Researcher: The target is an ArsR-family DNA-binding transcriptional regulator from Sphingomonas guangdongensis: MVKAAFLSLDRRPTCRYRGTMEVSRAARLFAALGQETRLAAVRALAAADADGLASGRLAALLKVPANTLSAHLGILVGAGLVSSERRGTSIVYRAVPDVRALVSEALFGE

The starting binder is a nanobody: QVQLQESGGGLVQPGGSLRLSCSASGSTFLISAMGWYRQALGKQRELVANILYIGSTEYIDSVKGRFTISRDNAKNMVYLQMNSLKPEDTAVYFCNAEVAGDTADEPSEDYWGQGTQVTVSS

Backbone model:
């Protein structure tokens, strides 16, 4: 029977689904992007090489004070838009992989 | 390590318009600001307009309302739309790019184009 074959072979697309981004997480993501410095930072990090940018260099690029940028970067990390890595005495930031797909999922959902 | 090429200068009558363009090439990723400066014969070079990476603009008072600066970060272009030109706007116009240093403590580096002549003849 075709139905029995589906049931026995179905590796459960249905069982792994509904994990599309929750509305509350999407709202936090857009709240994090809803500020000029944070949006510019994400754009700059998305355009950077895979090595990312140290916070001091990003602050110099955007012409913002280092402590102000640090607070903004914390918000972006907390929202899952940016990752950080300690590299010696510096902290290097990157846009998360597929940040475009993340924003598209947040906006158009399922 | 950044090369700048201006275009769009020329001769124009008072009240006329010109659009200057400047393209940046080379190591352009971290251009934190682009701008236009001008130098009239026998005078010091002066800022005309500046635009930051984030999009903030600054103009000298004598050009406010007449000149508009814009930039395209993806193409590394900066433009100066010059309307209602006056004889006192006659100068060589230079494109400037400010490249951010490796750290916040390091000074930025300025790069300059060769200049393009703008002449407003009465």
């Amino acid at each position: 029977m075709v139905k029995a074959a589906f049931l026995s072979l179905d590796r459960r697309p249905t069982c792994r689904y509904r994990g599309t981004m929750e509305v509350s997480r999407a709202a936090r993501l857009f709240a994090a992007l809803g500020q000029e410095t944070r949006l510019a930072a994400v754009r700059a990090l998305a355009a950077a090489d895979a090595d990312g940018l140290a916070s001091g260099r990003l602050a110099a690029l955007l012409k913002v004070p280092a402590n102000t940028l640090s607070a903004h970067l914390g918000i972006l990390v907390g929202a899952g838009l940016v990752s950080s890595e300690r590299r010696g005495t510096s902290i290097v930031y990157r846009a998360v992989p597929d940040v475009r797909a993340l924003v598209s999922e947040a906006l158009f959902g399922e | 390590q950044v090369q700048l090429q201006e275009s769009g200068g020329g001769l124009v009558q008072p009240g006329g318009s010109l659009r200057l363009s400047c393209s940046a090439s080379g190591s352009t990723f971290l251009i934190s600001a682009m701008g236009w400066y001008r130098q009239a014969l026998g005078k010091q070079r002066e800022l005309v307009a500046n635009i930051l990476y984030i999009g903030s603009t600054e103009y000298i008072d004598s050009v406010k309302g007449r000149f508009t600066i814009s930039r395209d970060n993806a193409k590394n272009m900066v433009y100066l739309q010059m309307n209602s030109l006056k004889p006192e706007d006659t100068a060589v116009y230079f494109c400037n790019a400010e490249v951010a240093g490796d750290t916040a403590d390091e000074p930025s580096e300025d790069y300059w184009g060769q200049g393009t002549q703008v002449t407003v003849s009465s």

Where do they meet?

Modeller: On a mostly helical patch of the target, where Ala40, Ala44, Ala47, Ala48, Leu53, Ala60, Leu61 and Leu62 offer nonpolar surface alongside the charged Arg57 and Lys63. All three nanobody CDR loops take part, and numbering is sequential along each chain, not an antibody scheme. Every structure here, like every gain, loss or tie, is computed rather than measured. Substitutions are always in the binder, and each variant builds on and is compared with the incumbent, the best design so far.

Researcher: Leu30 in CDR1 rests against the target's Arg57 and Leu61. What does Leu30Ile do?

Modeller: It is strongly disfavored by the calculation, with no reliable binding pose. Isoleucine is just as hydrophobic but branches nearer the backbone, so shape probably matters here.

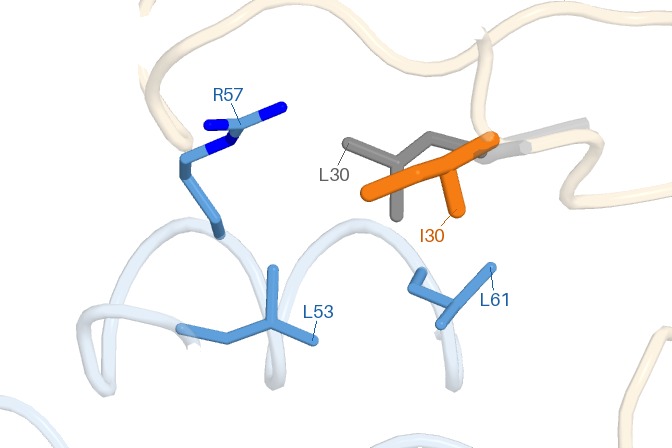
Leu30Ile near Leu53, Arg57 and Leu61, with the old side chain gray, the new one orange and target residues blue. Throughout, dashed lines are the polar contacts of just the one model drawn; the text goes by what most predictions agree on, which may be fewer bonds.

Researcher: In CDR3, Asp102 forms a salt bridge with the target's Arg57, and Ala104 contacts its Gly56. What about Asp102Tyr/Ala104Pro?

Modeller: The pair underperforms in silico. Both new residues keep the same partners, but the salt bridge becomes simple packing. Losing that polar link or stiffening the loop with proline could be responsible.

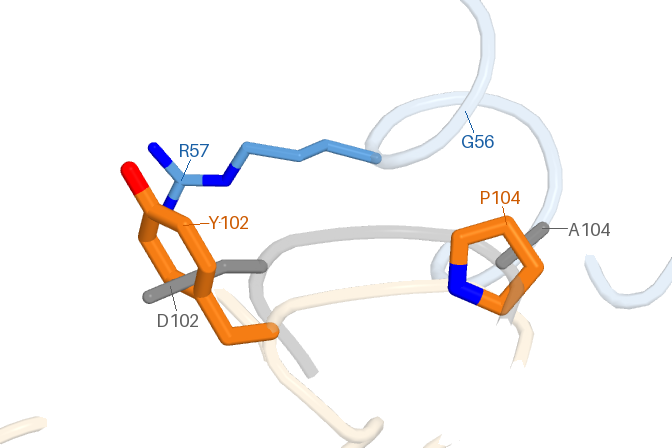
Asp102Tyr/Ala104Pro beside the target's Gly56 and Arg57.

Researcher: Ser32 in CDR1 sits against the target's Leu61. How does Ser32Leu fare?

Modeller: It underperforms badly in silico, and the complex cannot be placed with confidence. A leucine neighbor might seem to invite a hydrophobic partner, but there is probably too little room.

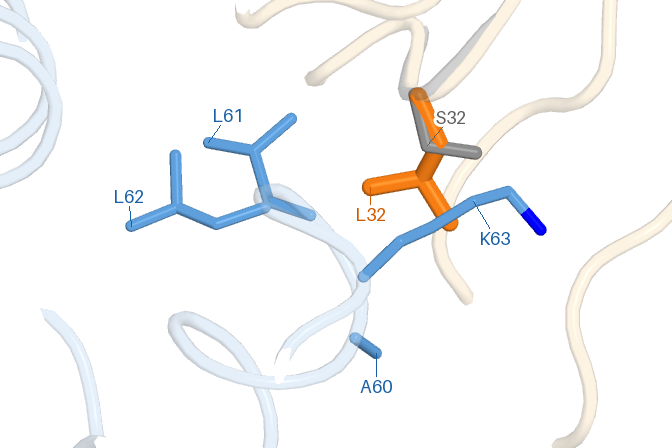
Ser32Leu laid onto the earlier pose, near the target's Ala60 to Lys63.

Researcher: Leu30Tyr/Glu98Trp changes the leucine touching the target's Arg57 and Leu61, and the CDR3 glutamate salt-bridged to its Lys63. What happens?

Modeller: This is heavily disfavored by the calculation, leaving no dependable pose. Tryptophan cannot keep the charge pair, and tyrosine brings a hydroxyl toward nonpolar surface, but their effects cannot be separated.

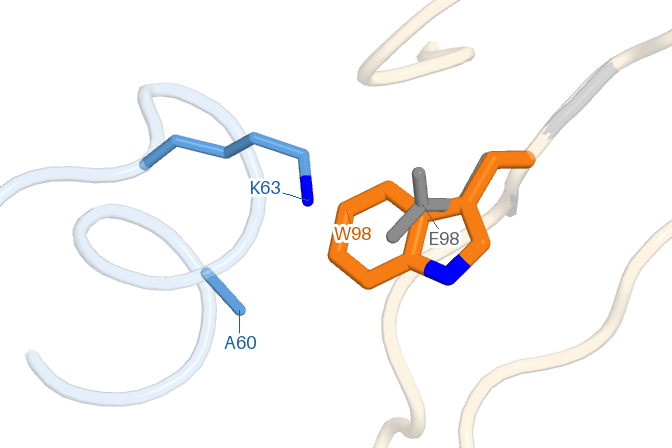
Glu98Trp laid onto the earlier pose, near the target's Ala60 and Lys63.

Researcher: And Ser32Trp/Asp102Gln, replacing the serine on the target's Leu61 and the aspartate paired with its Arg57?

Modeller: It underperforms by a wide margin in silico, and its placement is uncertain. If leucine crowds position 32, tryptophan should too, though the change at 102 may contribute.

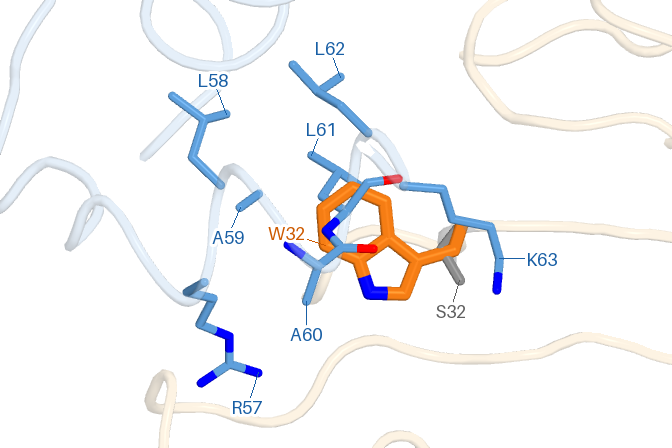
Ser32Trp laid onto the earlier pose, against the target's Arg57 to Lys63.

Researcher: Leu52 in CDR2 lies against the target's Lys63. What about Leu52Asp/Asp102Trp, which also replaces the acidic partner of Arg57?

Modeller: The variant is sharply disfavored by the calculation, and no convincing complex emerges. Aspartate might pair with lysine, but it gives up leucine's nonpolar contact, while tryptophan swaps a salt bridge for bulk. Either could be costly.

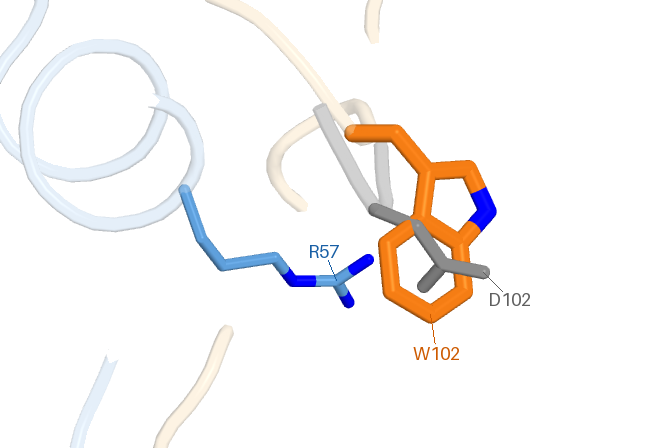
Asp102Trp beside the target's Arg57.

Researcher: Ile54 in CDR2 meets the target's Glu36, Thr37 and Ala40. How does Ile54Tyr compare?

Modeller: It greatly underperforms in silico, without a trustworthy pose. This helical surface seems to suit a compact aliphatic group better than a long aromatic one.

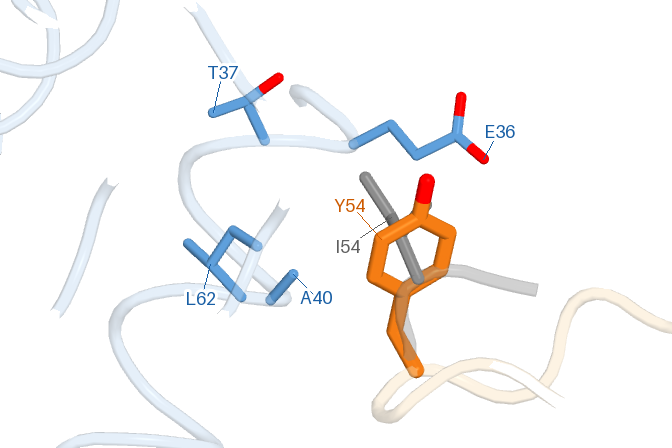
Ile54Tyr near the target's Glu36, Thr37, Ala40 and Leu62.

Researcher: The binder's Tyr53 touches the target's Ala44, Leu61 and Leu62. What does Tyr53Trp give?

Modeller: It is disfavored by the calculation. Tryptophan retains Ala44 and Leu61 but loses Leu62, suggesting that the wider ring fits this hydrophobic patch less well.

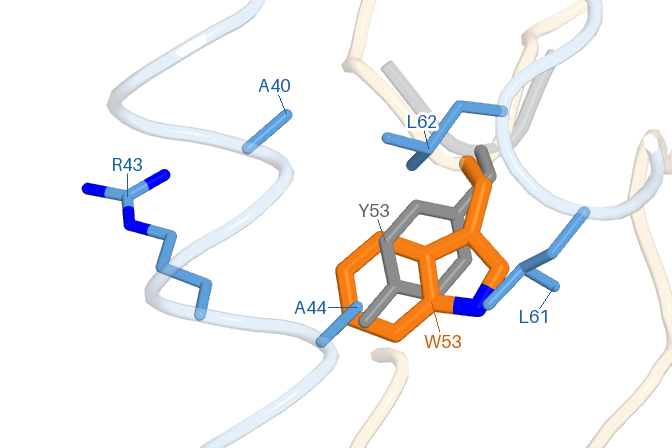
Tyr53Trp among the target's Ala40, Arg43, Ala44, Leu61 and Leu62.

Researcher: Tyr53Val/Gly101Asp changes that same tyrosine and a CDR3 glycine that only grazes the target's Arg57 and Ala60. What is the result?

Modeller: It underperforms severely in silico, with no pose to rely on. Valine is probably too short to cover tyrosine's patch, and replacing glycine may also restrict the loop.

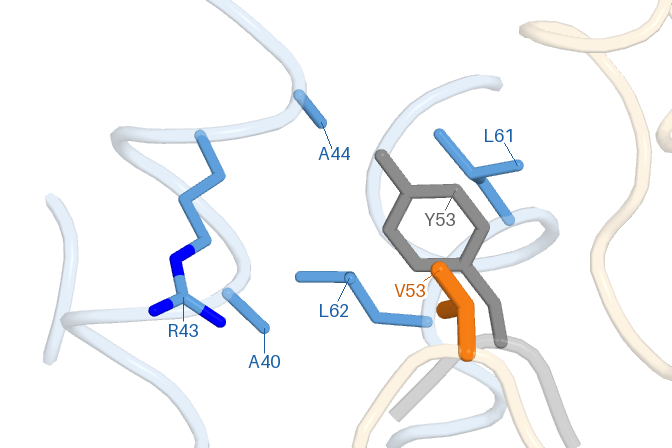
Tyr53Val facing the target's Ala44, Leu61 and Leu62.

Researcher: Next is Leu30Thr/Ala100Ser. Leu30 contacts the target's Arg57 and Leu61, and Ala100 in CDR3 its Ala60.

Modeller: That pair is strongly disfavored by the calculation, and the docking is unresolved. Both substitutions put hydroxyls at nonpolar contacts, and threonine shares isoleucine's early branching, though neither can be blamed individually.

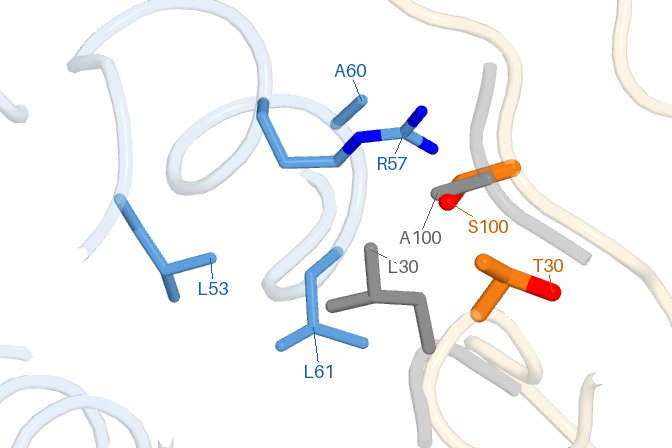
Leu30Thr/Ala100Ser near the target's Leu53, Arg57, Ala60 and Leu61.

Researcher: What about Ser32Asn/Tyr53Glu? Both original residues touch the target's Leu61, and the tyrosine also reaches Ala44 and Leu62.

Modeller: In silico it underperforms by a long way, yielding no credible pose. A carboxylate is poorly suited to that hydrophobic patch, and asparagine may crowd position 32.

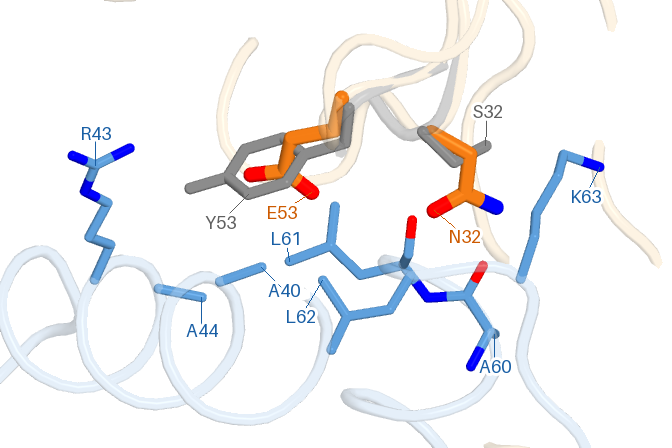
Ser32Asn/Tyr53Glu laid onto the earlier pose, near the target's Ala44 and Ala60 to Lys63.

Researcher: Phe29 in CDR1 covers the target's Ala47, Ala48 and Leu53. How does Phe29Trp do?

Modeller: It underperforms in silico. Tryptophan loses all three contacts and merely brushes Arg57, so the larger ring apparently cannot settle where phenylalanine does.

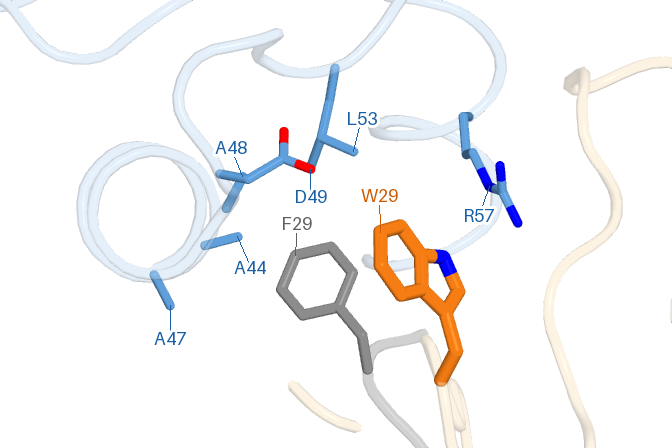
Phe29Trp with the target's Ala47, Ala48, Leu53 and Arg57.

Researcher: Leu30Phe/Asp102Asn changes the leucine on the target's Arg57 and Leu61, and the aspartate salt-bridged to Arg57. How does it compare?

Modeller: It is favored by the calculation and becomes the incumbent. Phe30 keeps both contacts and adds the target's Leu53, while Asn102 hydrogen-bonds to Arg57. Wider hydrophobic coverage with a preserved polar link is a plausible explanation, although neither substitution is tested alone. The salt bridge is evidently dispensable in this combination.

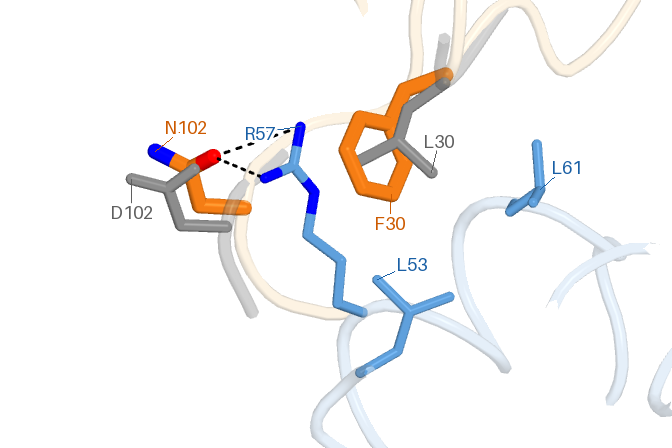
Leu30Phe/Asp102Asn beside the target's Leu53, Arg57 and Leu61.

Researcher: In this incumbent, Ser32 touches the target's Leu61 and Lys63, and Thr103 skims its Gly56 and Ala60. What about Ser32Glu/Thr103Val?

Modeller: It is heavily disfavored by the calculation, with no well-defined complex. Despite the nearby lysine, glutamate may simply be too large for position 32. Valine's share is unknown.

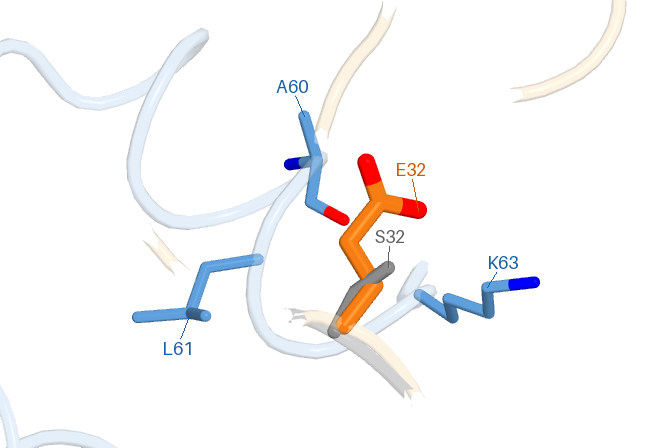
Ser32Glu laid onto the earlier pose, near the target's Ala60, Leu61 and Lys63.

Researcher: And Ser32Ala, at that same contact with Leu61 and Lys63?

Modeller: It is about level in silico, so the incumbent keeps serine. Alanine holds both contacts, suggesting that small size matters more than the hydroxyl.

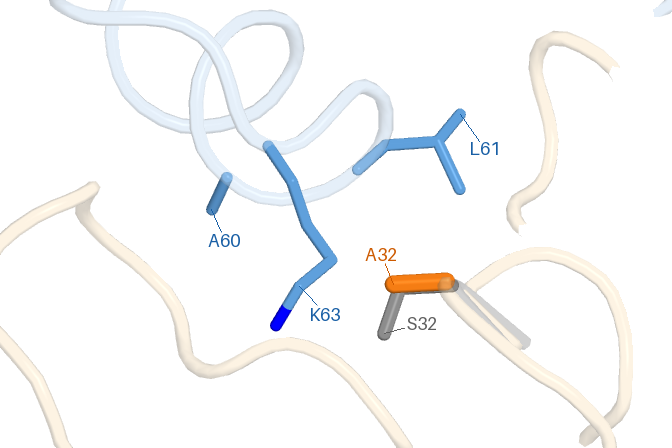
Ser32Ala near the target's Ala60, Leu61 and Lys63.

Researcher: Ala100 rests on the target's Ala60. What does Ala100Ile do?

Modeller: It outperforms the incumbent in silico and is carried forward. Ile100 reaches Arg57, Ala60 and Leu61, probably filling space that alanine leaves empty. The neighbors adjust too: the binder's Phe30 gains the target's Ala48 and loses Arg57, Phe29 leaves Ala47 and Ala48, and Asn102 gains a backbone hydrogen bond to Arg57.

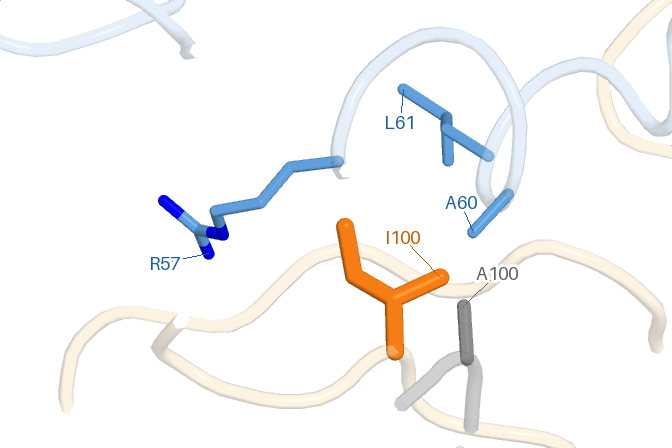
Ala100Ile with the target's Arg57, Ala60 and Leu61.

Researcher: Ala33 in CDR1 makes only glancing contact with the target's Lys63. How about Ala33Asp?

Modeller: The change is disfavored by the calculation, even though Asp33 forms a salt bridge with Lys63. The contacts do not explain this. Perhaps stripping water from the new charge costs more than the pairing returns.

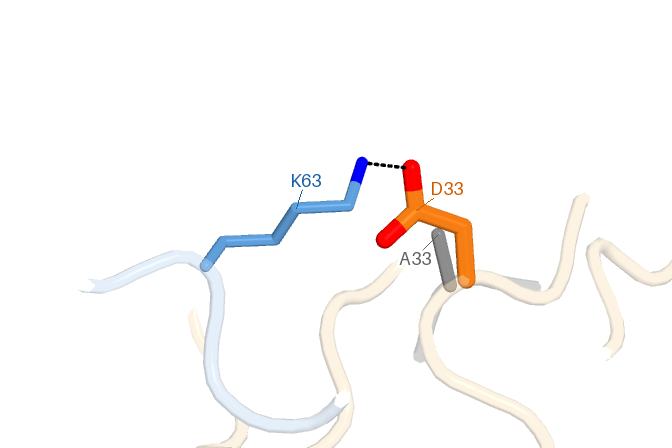
Ala33Asp beside the target's Lys63.

Researcher: Gly101 now makes a backbone hydrogen bond to the target's Arg57, and Ala104 lightly touches Gly56 and Arg57. What happens with Gly101Asn/Ala104Glu?

Modeller: Together they underperform in silico. Glu104 lies against Arg57 and hydrogen-bonds to the target's Ser90, but Asn101 loses the backbone bond and hardly meets Arg57. Glycine may permit a loop shape worth more than the added contacts, though the pair cannot establish that.

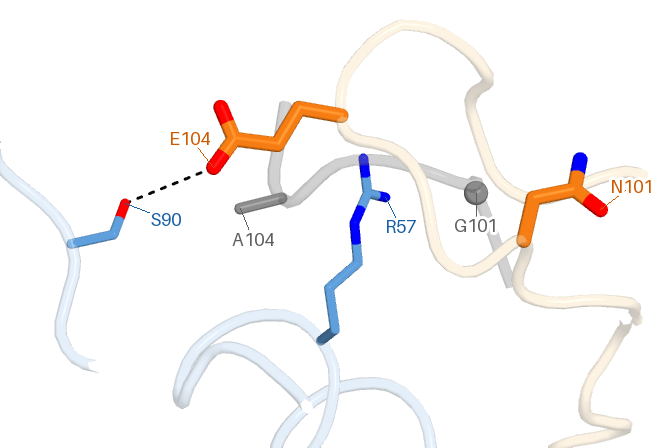
Gly101Asn/Ala104Glu near the target's Arg57 and Ser90, with the old binder laid onto the new pose.

Researcher: Ile31 just brushes the target's Leu61, while Tyr53 sits on Ala44, Leu61 and Leu62. What of Ile31Leu/Tyr53Arg?

Modeller: It is very much disfavored by the calculation, and no pose is secure. Arginine would bring charge to a hydrophobic patch near the target's own Arg43, which seems the likelier problem, but Ile31Leu is not tested separately.

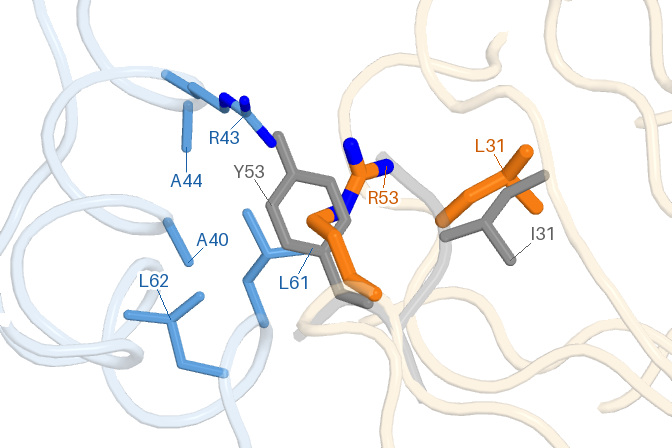
Ile31Leu/Tyr53Arg laid onto the earlier pose, near the target's Arg43, Ala44, Leu61 and Leu62.

Researcher: Which design is best overall?

Modeller: The one carrying Leu30Phe/Ala100Ile/Asp102Asn, which far outperforms the start in silico, with a predicted interface of moderate confidence: QVQLQESGGGLVQPGGSLRLSCSASGSTFFISAMGWYRQALGKQRELVANILYIGSTEYIDSVKGRFTISRDNAKNMVYLQMNSLKPEDTAVYFCNAEVIGNTADEPSEDYWGQGTQVTVSS

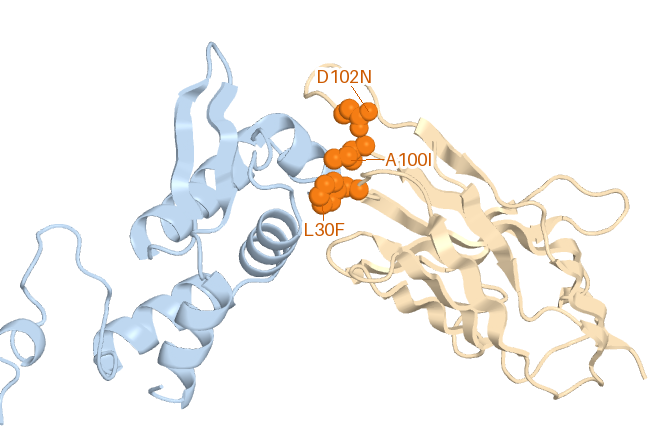
The final complex, with the target pale blue, the binder pale orange and side chains differing from the start as orange spheres.

Researcher: So what does this target want from a binder?

Modeller: The predictions favor well-fitted hydrophobic coverage around the target's Leu61. The binder's Phe30 spans Ala47, Ala48, Leu53 and Leu61, Tyr53 covers Ala44, Leu61 and Leu62, and Ile100 contacts Arg57, Ala60 and Leu61. Position 32 suits a small residue, serine or alanine, and position 54 favors isoleucine over tyrosine against the target's Glu36 and Ala40.

At the charged residues, the favored design keeps Leu52 and a Glu98 salt bridge on the target's Lys63, with backbone hydrogen bonds from Gly101 and Asn102 to Arg57. The predictions argue against bulk at 32, tryptophan at 29 or 53, early branching at 30, and adding an acid merely because a basic residue is close. Short or charged replacements for Tyr53 also look unpromising, though that evidence comes only from paired substitutions.